# Nanobody swaps at the surface of a DUF569 protein

The target is a DUF569 domain-containing protein from Aegilops tauschii subsp. strangulata.

Target sequence: MDRFYDEQYVRLRNRELDKYYLHADADGVGVSISQRRNSLNVAWRVHIYQGSCGPYLLLHSAAYGRYLAATATPAPALYHGFRAELRDYDHPEVPEIMWLDVRAGLGRGVLLLNAGDRYLRANGKYLRWNTGVTVESRDIENEKVSSMMRWIVEPIDLTERAPRIPDPIRGPPP

Starting nanobody, numbered sequentially: QVQLQESGGGLVQAGGSLRLSCAASGSSIKDILVGWYRQAPGKQREFVAISYGSMIREAGSVKGRFTISRDNAKNTVYLQMNSLEPEDTAVYYCNVLYDDDFYWGQGTQVTVSA

All structures and binding outcomes here are a model's predictions, not measurements.

## Side chains of CDR2 and CDR3

Problem: What does R57Y, in CDR2, do to the starting design?

Solution: Predicted affinity increases, and this design becomes the template, the base for further swaps. Arginine rests against target Ala115, while tyrosine also reaches Asn114, so a flat ring may cover this patch better. The gain comes although binder Asp99 and Asp100 lose their backbone hydrogen bonds to target Ala104.

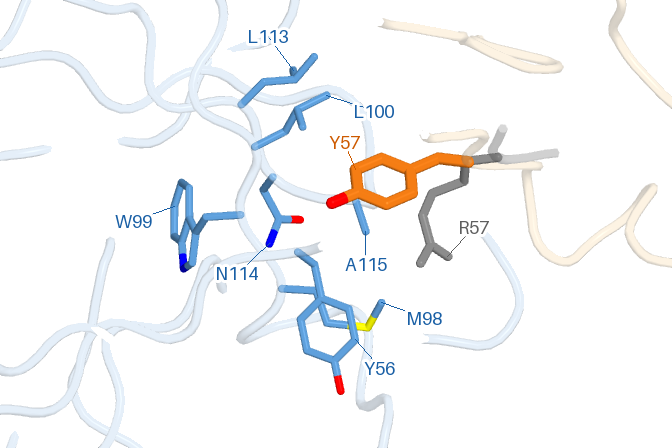
R57Y near target Asn114 and Ala115, with the old side chain gray, the new one orange and target residues blue. In every panel, a dashed line is a polar contact in that particular model; the discussion ignores those that don't recur across predictions.

Problem: How does F102Y, adding a hydroxyl in CDR3, fare?

Solution: It scores below the template and is dropped. The ring stays against target Arg138 and Val145 but trades Tyr119 for Lys144, and binder Tyr37 loses its hydrogen bond to target Asp117. The hydroxyl may shift the ring, at a cost that new polar contacts elsewhere do not repay.

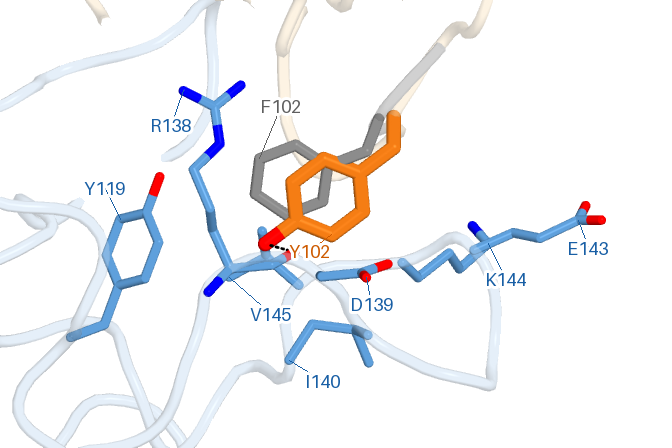
F102Y among target Tyr119, Arg138, Lys144 and Val145.

Problem: What follows from Y52I in CDR2?

Solution: A large predicted loss follows, so Tyr52 stays. Tyrosine lies against target Leu100 and Val102 and hydrogen-bonds to the Arg103 backbone. Isoleucine, shorter and lacking a hydroxyl, keeps only Val102, which suggests that hydrophobicity alone is insufficient.

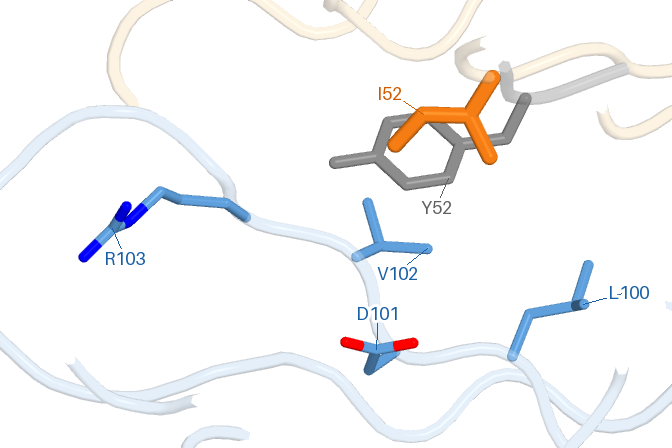
Y52I beside target Leu100, Val102 and Arg103.

Problem: What about Y52V+L97F, a step spanning CDR2 and CDR3?

Solution: The modelled interaction gets far weaker, and neither swap is kept. The model cannot place this binder reliably, so its contacts are unknown. Valine cannot make tyrosine's hydrogen bond, and phenylalanine might crowd leucine's spot by target Ala104 and Val145, but the two effects cannot be separated.

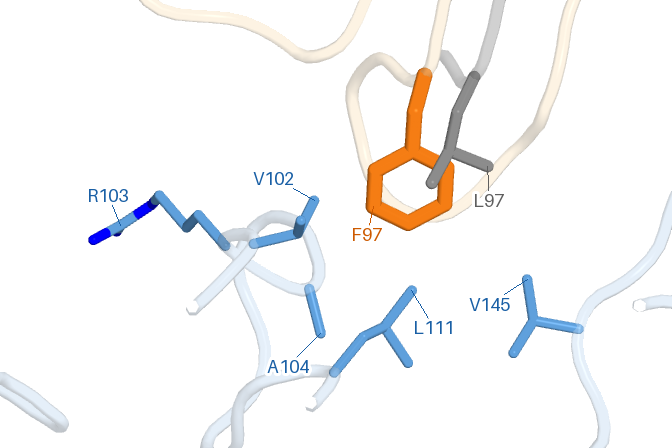
L97F near target Ala104, Leu111 and Val145.

## The CDR3 loop

Problem: What happens when D100N+D101V removes two negative charges?

Solution: The design scores above the template and replaces it. Asp100's salt bridge to target Arg150 becomes a hydrogen bond from Asn100, which also adds bonds to the backbones of target Ala104 and Val145. Binder position 101 only grazes target Glu143 and Lys144, before and after. The new bonds or reduced repulsion from Glu143 may help, though neither swap can be credited alone.

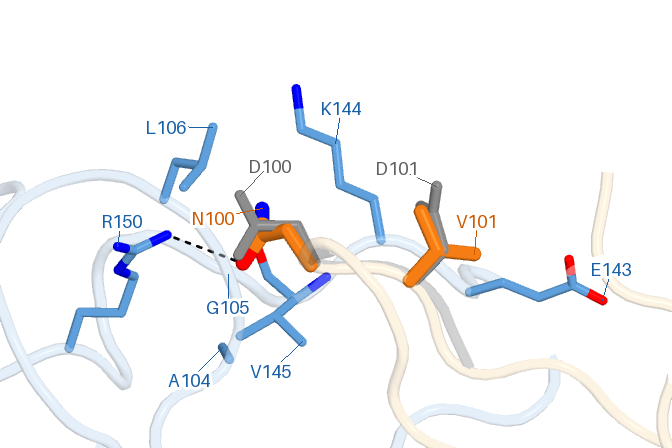
D100N+D101V with target Ala104, Glu143, Val145 and Arg150.

Problem: How does the model respond to L97N?

Solution: Predicted affinity decreases sharply, and Leu97 remains. Leucine sits against target Ala104, whereas the asparagine variant has no dependable binding pose. A polar amide probably suits this nonpolar contact poorly.

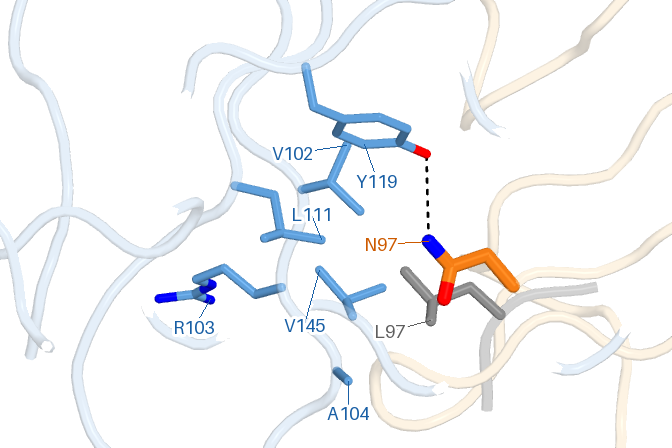
L97N near target Val102, Ala104 and Val145.

Problem: Does N100F, exchanging an amide for a ring, change the prediction?

Solution: It scores about level, so the template keeps Asn100. The backbone-to-backbone bonds with target Ala104 and Val145 survive. Asparagine's side-chain hydrogen bonds give way to packing against target Ala104, Gly105, Gly107 and Arg150, apparently an even trade.

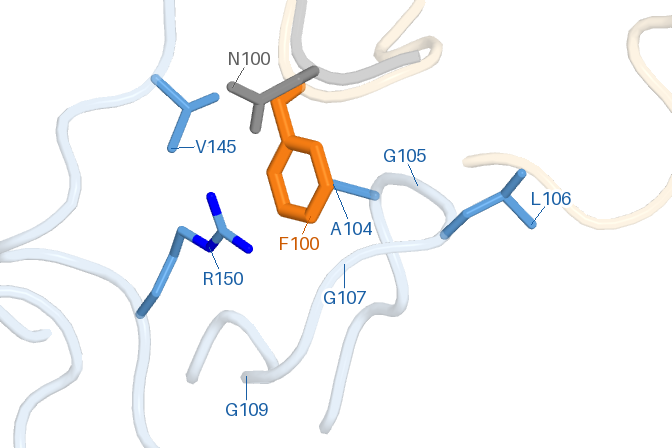
N100F beside target Ala104, Gly105, Gly107 and Arg150.

## The CDR2 loop

Problem: What does a positive charge do in Y52R?

Solution: By the model, this design is far less likely to bind, and it is set aside. Arginine forms a salt bridge with target Asp101 and bonds to its backbone, but gives up tyrosine's contacts with Val102 and Arg103. The charge pair seems a poor substitute for the ring's fit.

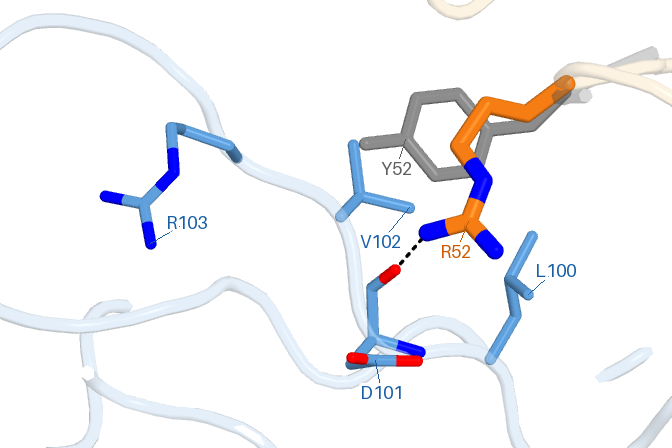
Y52R with target Leu100, Asp101, Val102 and Arg103.

Problem: Where does M55F leave the design?

Solution: It brings a predicted gain and joins the template. Like methionine, phenylalanine touches target Cys53, Gly54, Tyr56 and Leu100, but it exchanges Pro55 for Met98. Nearby, binder Tyr57 gains target Pro95, while binder Tyr52 loses target Leu100. The benefit may come from this wider repacking of a largely nonpolar patch.

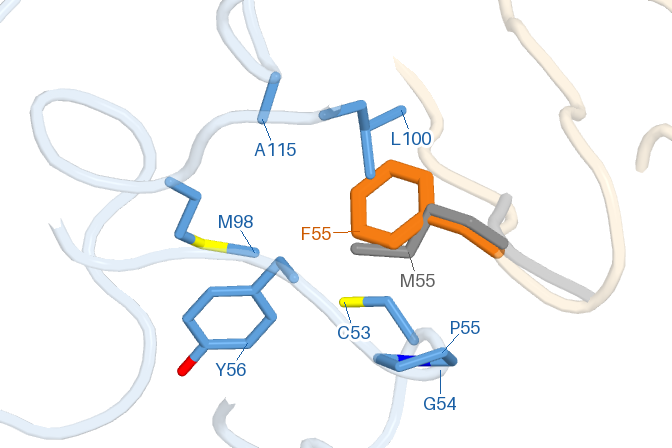
M55F among target Cys53, Tyr56, Met98 and Leu100.

Problem: What does a negative charge do in Y52D?

Solution: The design scores far below the template and is discarded. Tyrosine's contacts with target Val102 and Arg103 vanish, aspartate finds no lasting partner, and the binder shifts position. A short carboxylate is probably ill suited to this hydrophobic stretch of strand.

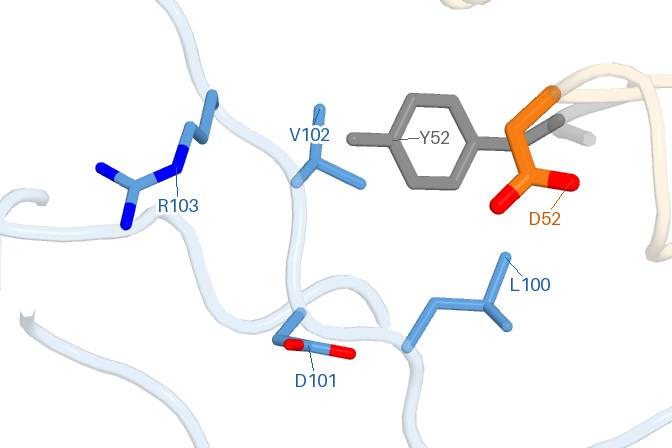
Y52D near target Asp101, Val102 and Arg103.

Problem: Does the longer side chain of S54R matter?

Solution: Predicted affinity hardly moves, and Ser54 stays. Serine skims the target from Cys53 to Pro55, while arginine leans on Pro55 without finding a partner for its charge.

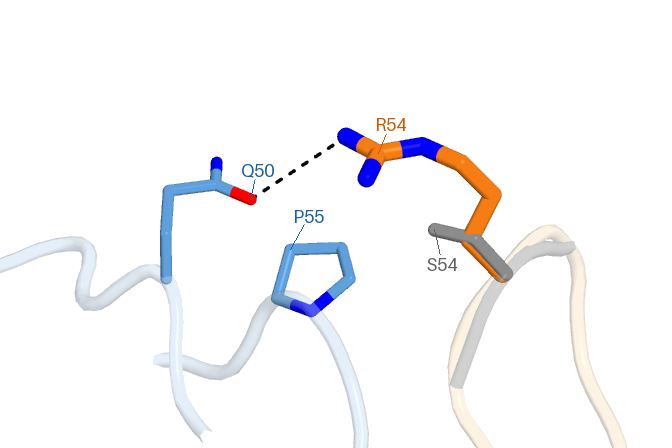
S54R with target Gln50 and Pro55.

Problem: How does F55T, a step to a small polar residue, compare?

Solution: The modelled interaction is about as strong, and Phe55 is retained. Threonine keeps target Cys53 and Leu100, loses Gly54, Tyr56 and Met98, and hydrogen-bonds to the Pro55 backbone. That bond may offset the lost packing, so a ring appears optional here.

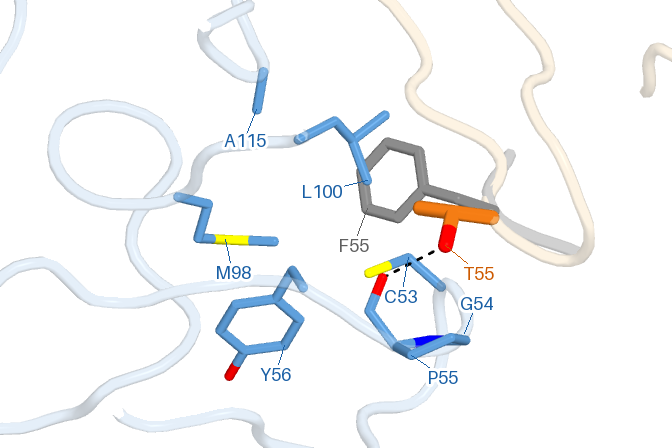
F55T beside target Cys53, Pro55 and Leu100.

## Across the three CDRs

Problem: What comes of V101Y in CDR3?

Solution: There is no clear predicted gain or loss, so Val101 remains. Valine touches target Glu143, and tyrosine adds Lys144. Binder Asp99 and Asn100 meanwhile lose their backbone bonds to target Ala104, with Asp99 bonding to target Gly105 instead. These changes may cancel out.

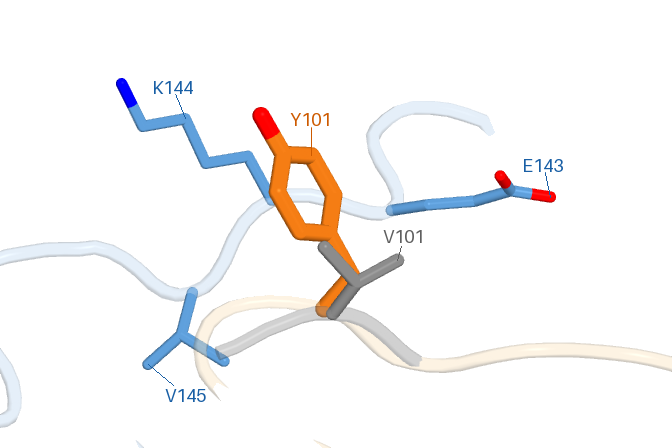
V101Y near target Glu143, Lys144 and Val145.

Problem: What effect does I56F have in CDR2?

Solution: It scores much like the template, which stands. Either residue bonds to target Cys53 backbone to backbone, a contact that should depend little on the side chain.

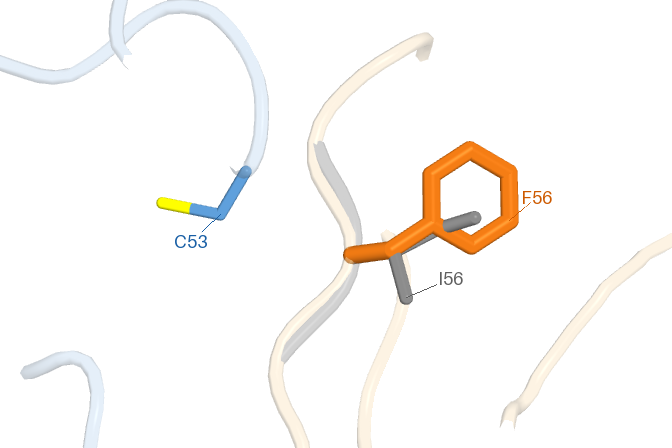
I56F beside target Cys53.

Problem: How does the design take L33F in CDR1?

Solution: The modelled interaction gets weaker, so Leu33 is kept. Leucine meets target Val102 and Leu113, while phenylalanine exchanges Val102 for Arg138. Binder Asn95 also stops packing against that arginine, suggesting that the ring intrudes on a neighbouring contact.

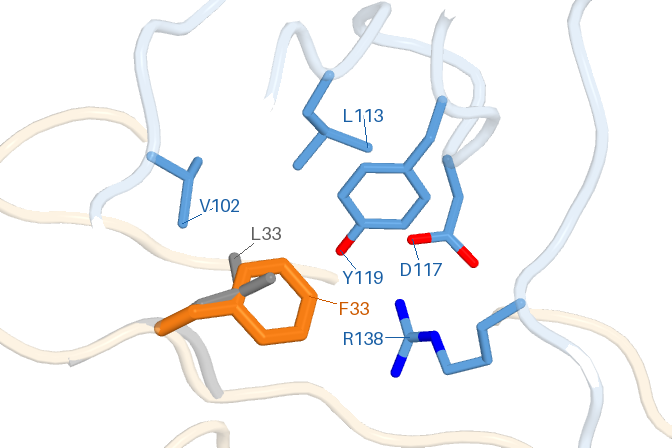
L33F among target Val102, Leu113 and Arg138.

Problem: What if D99E lengthens an acidic side chain in CDR3?

Solution: The model finds it about as likely to bind, and Asp99 stays. Aspartate's backbone bond to target Ala104 is lost, and glutamate only brushes Ala104 and Gly105. An added bond from binder Asn100 to the target's Val145 backbone may compensate.

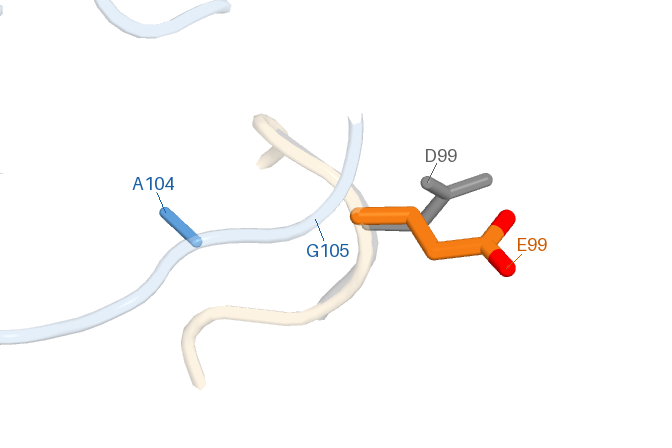
D99E near target Ala104 and Gly105.

Problem: How does S54K fare in CDR2?

Solution: Predicted affinity is essentially unchanged, and the swap is not adopted. Lysine, like serine, makes only glancing contact with target Cys53, Gly54 and Pro55, as expected at the edge of an interface.

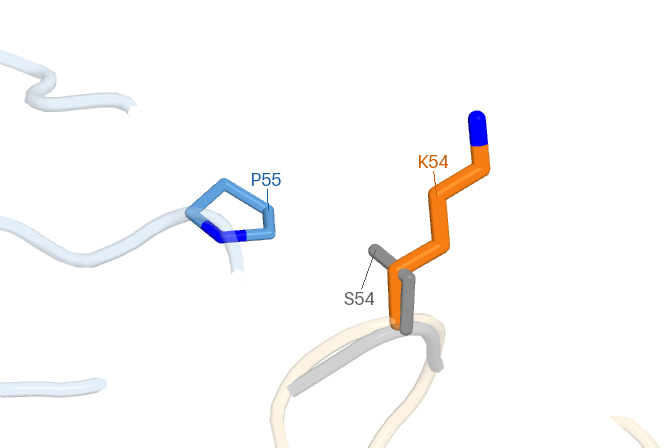
S54K beside target Pro55.

## The whole interface

The best design carries R57Y+D100N+D101V+M55F. It scores far above the start, and the model is confident in its interface.

Final sequence: QVQLQESGGGLVQAGGSLRLSCAASGSSIKDILVGWYRQAPGKQREFVAISYGSFIYEAGSVKGRFTISRDNAKNTVYLQMNSLEPEDTAVYYCNVLYDNVFYWGQGTQVTVSA

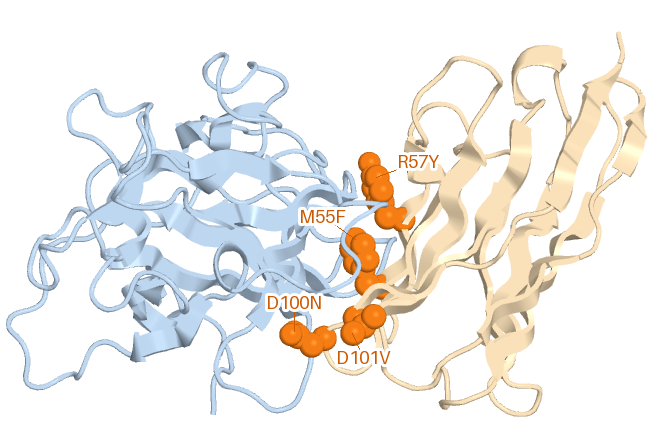
The final complex, with the target pale blue, the binder pale orange and the side chains changed from the start as orange spheres.

The predictions favor a binder that covers the target's nonpolar surface around Leu100, Val102, Ala104 and Leu113 while hydrogen-bonding to its backbone. On the binder, Tyr52 supplies both a ring and a hydrogen bond, Leu33 and Leu97 supply moderate hydrophobic bulk, and Phe102 lays a plain ring against target Tyr119, Arg138 and Val145. Binder Tyr37, Arg45, Phe47, Asn95 and Trp104 together engage target Asp117, Arg138 and Ile140, though no step tests them.

The predicted gains come from tyrosine at binder position 57, phenylalanine at 55 (where threonine does about as well), and uncharged residues at 100 and 101 taken together. Positions 54, 56 and 99 tolerate the swaps tried, without benefit. The model disfavors aliphatic or charged replacements for Tyr52, a polar amide at 97, a bulky ring at 33 and an added hydroxyl at 102.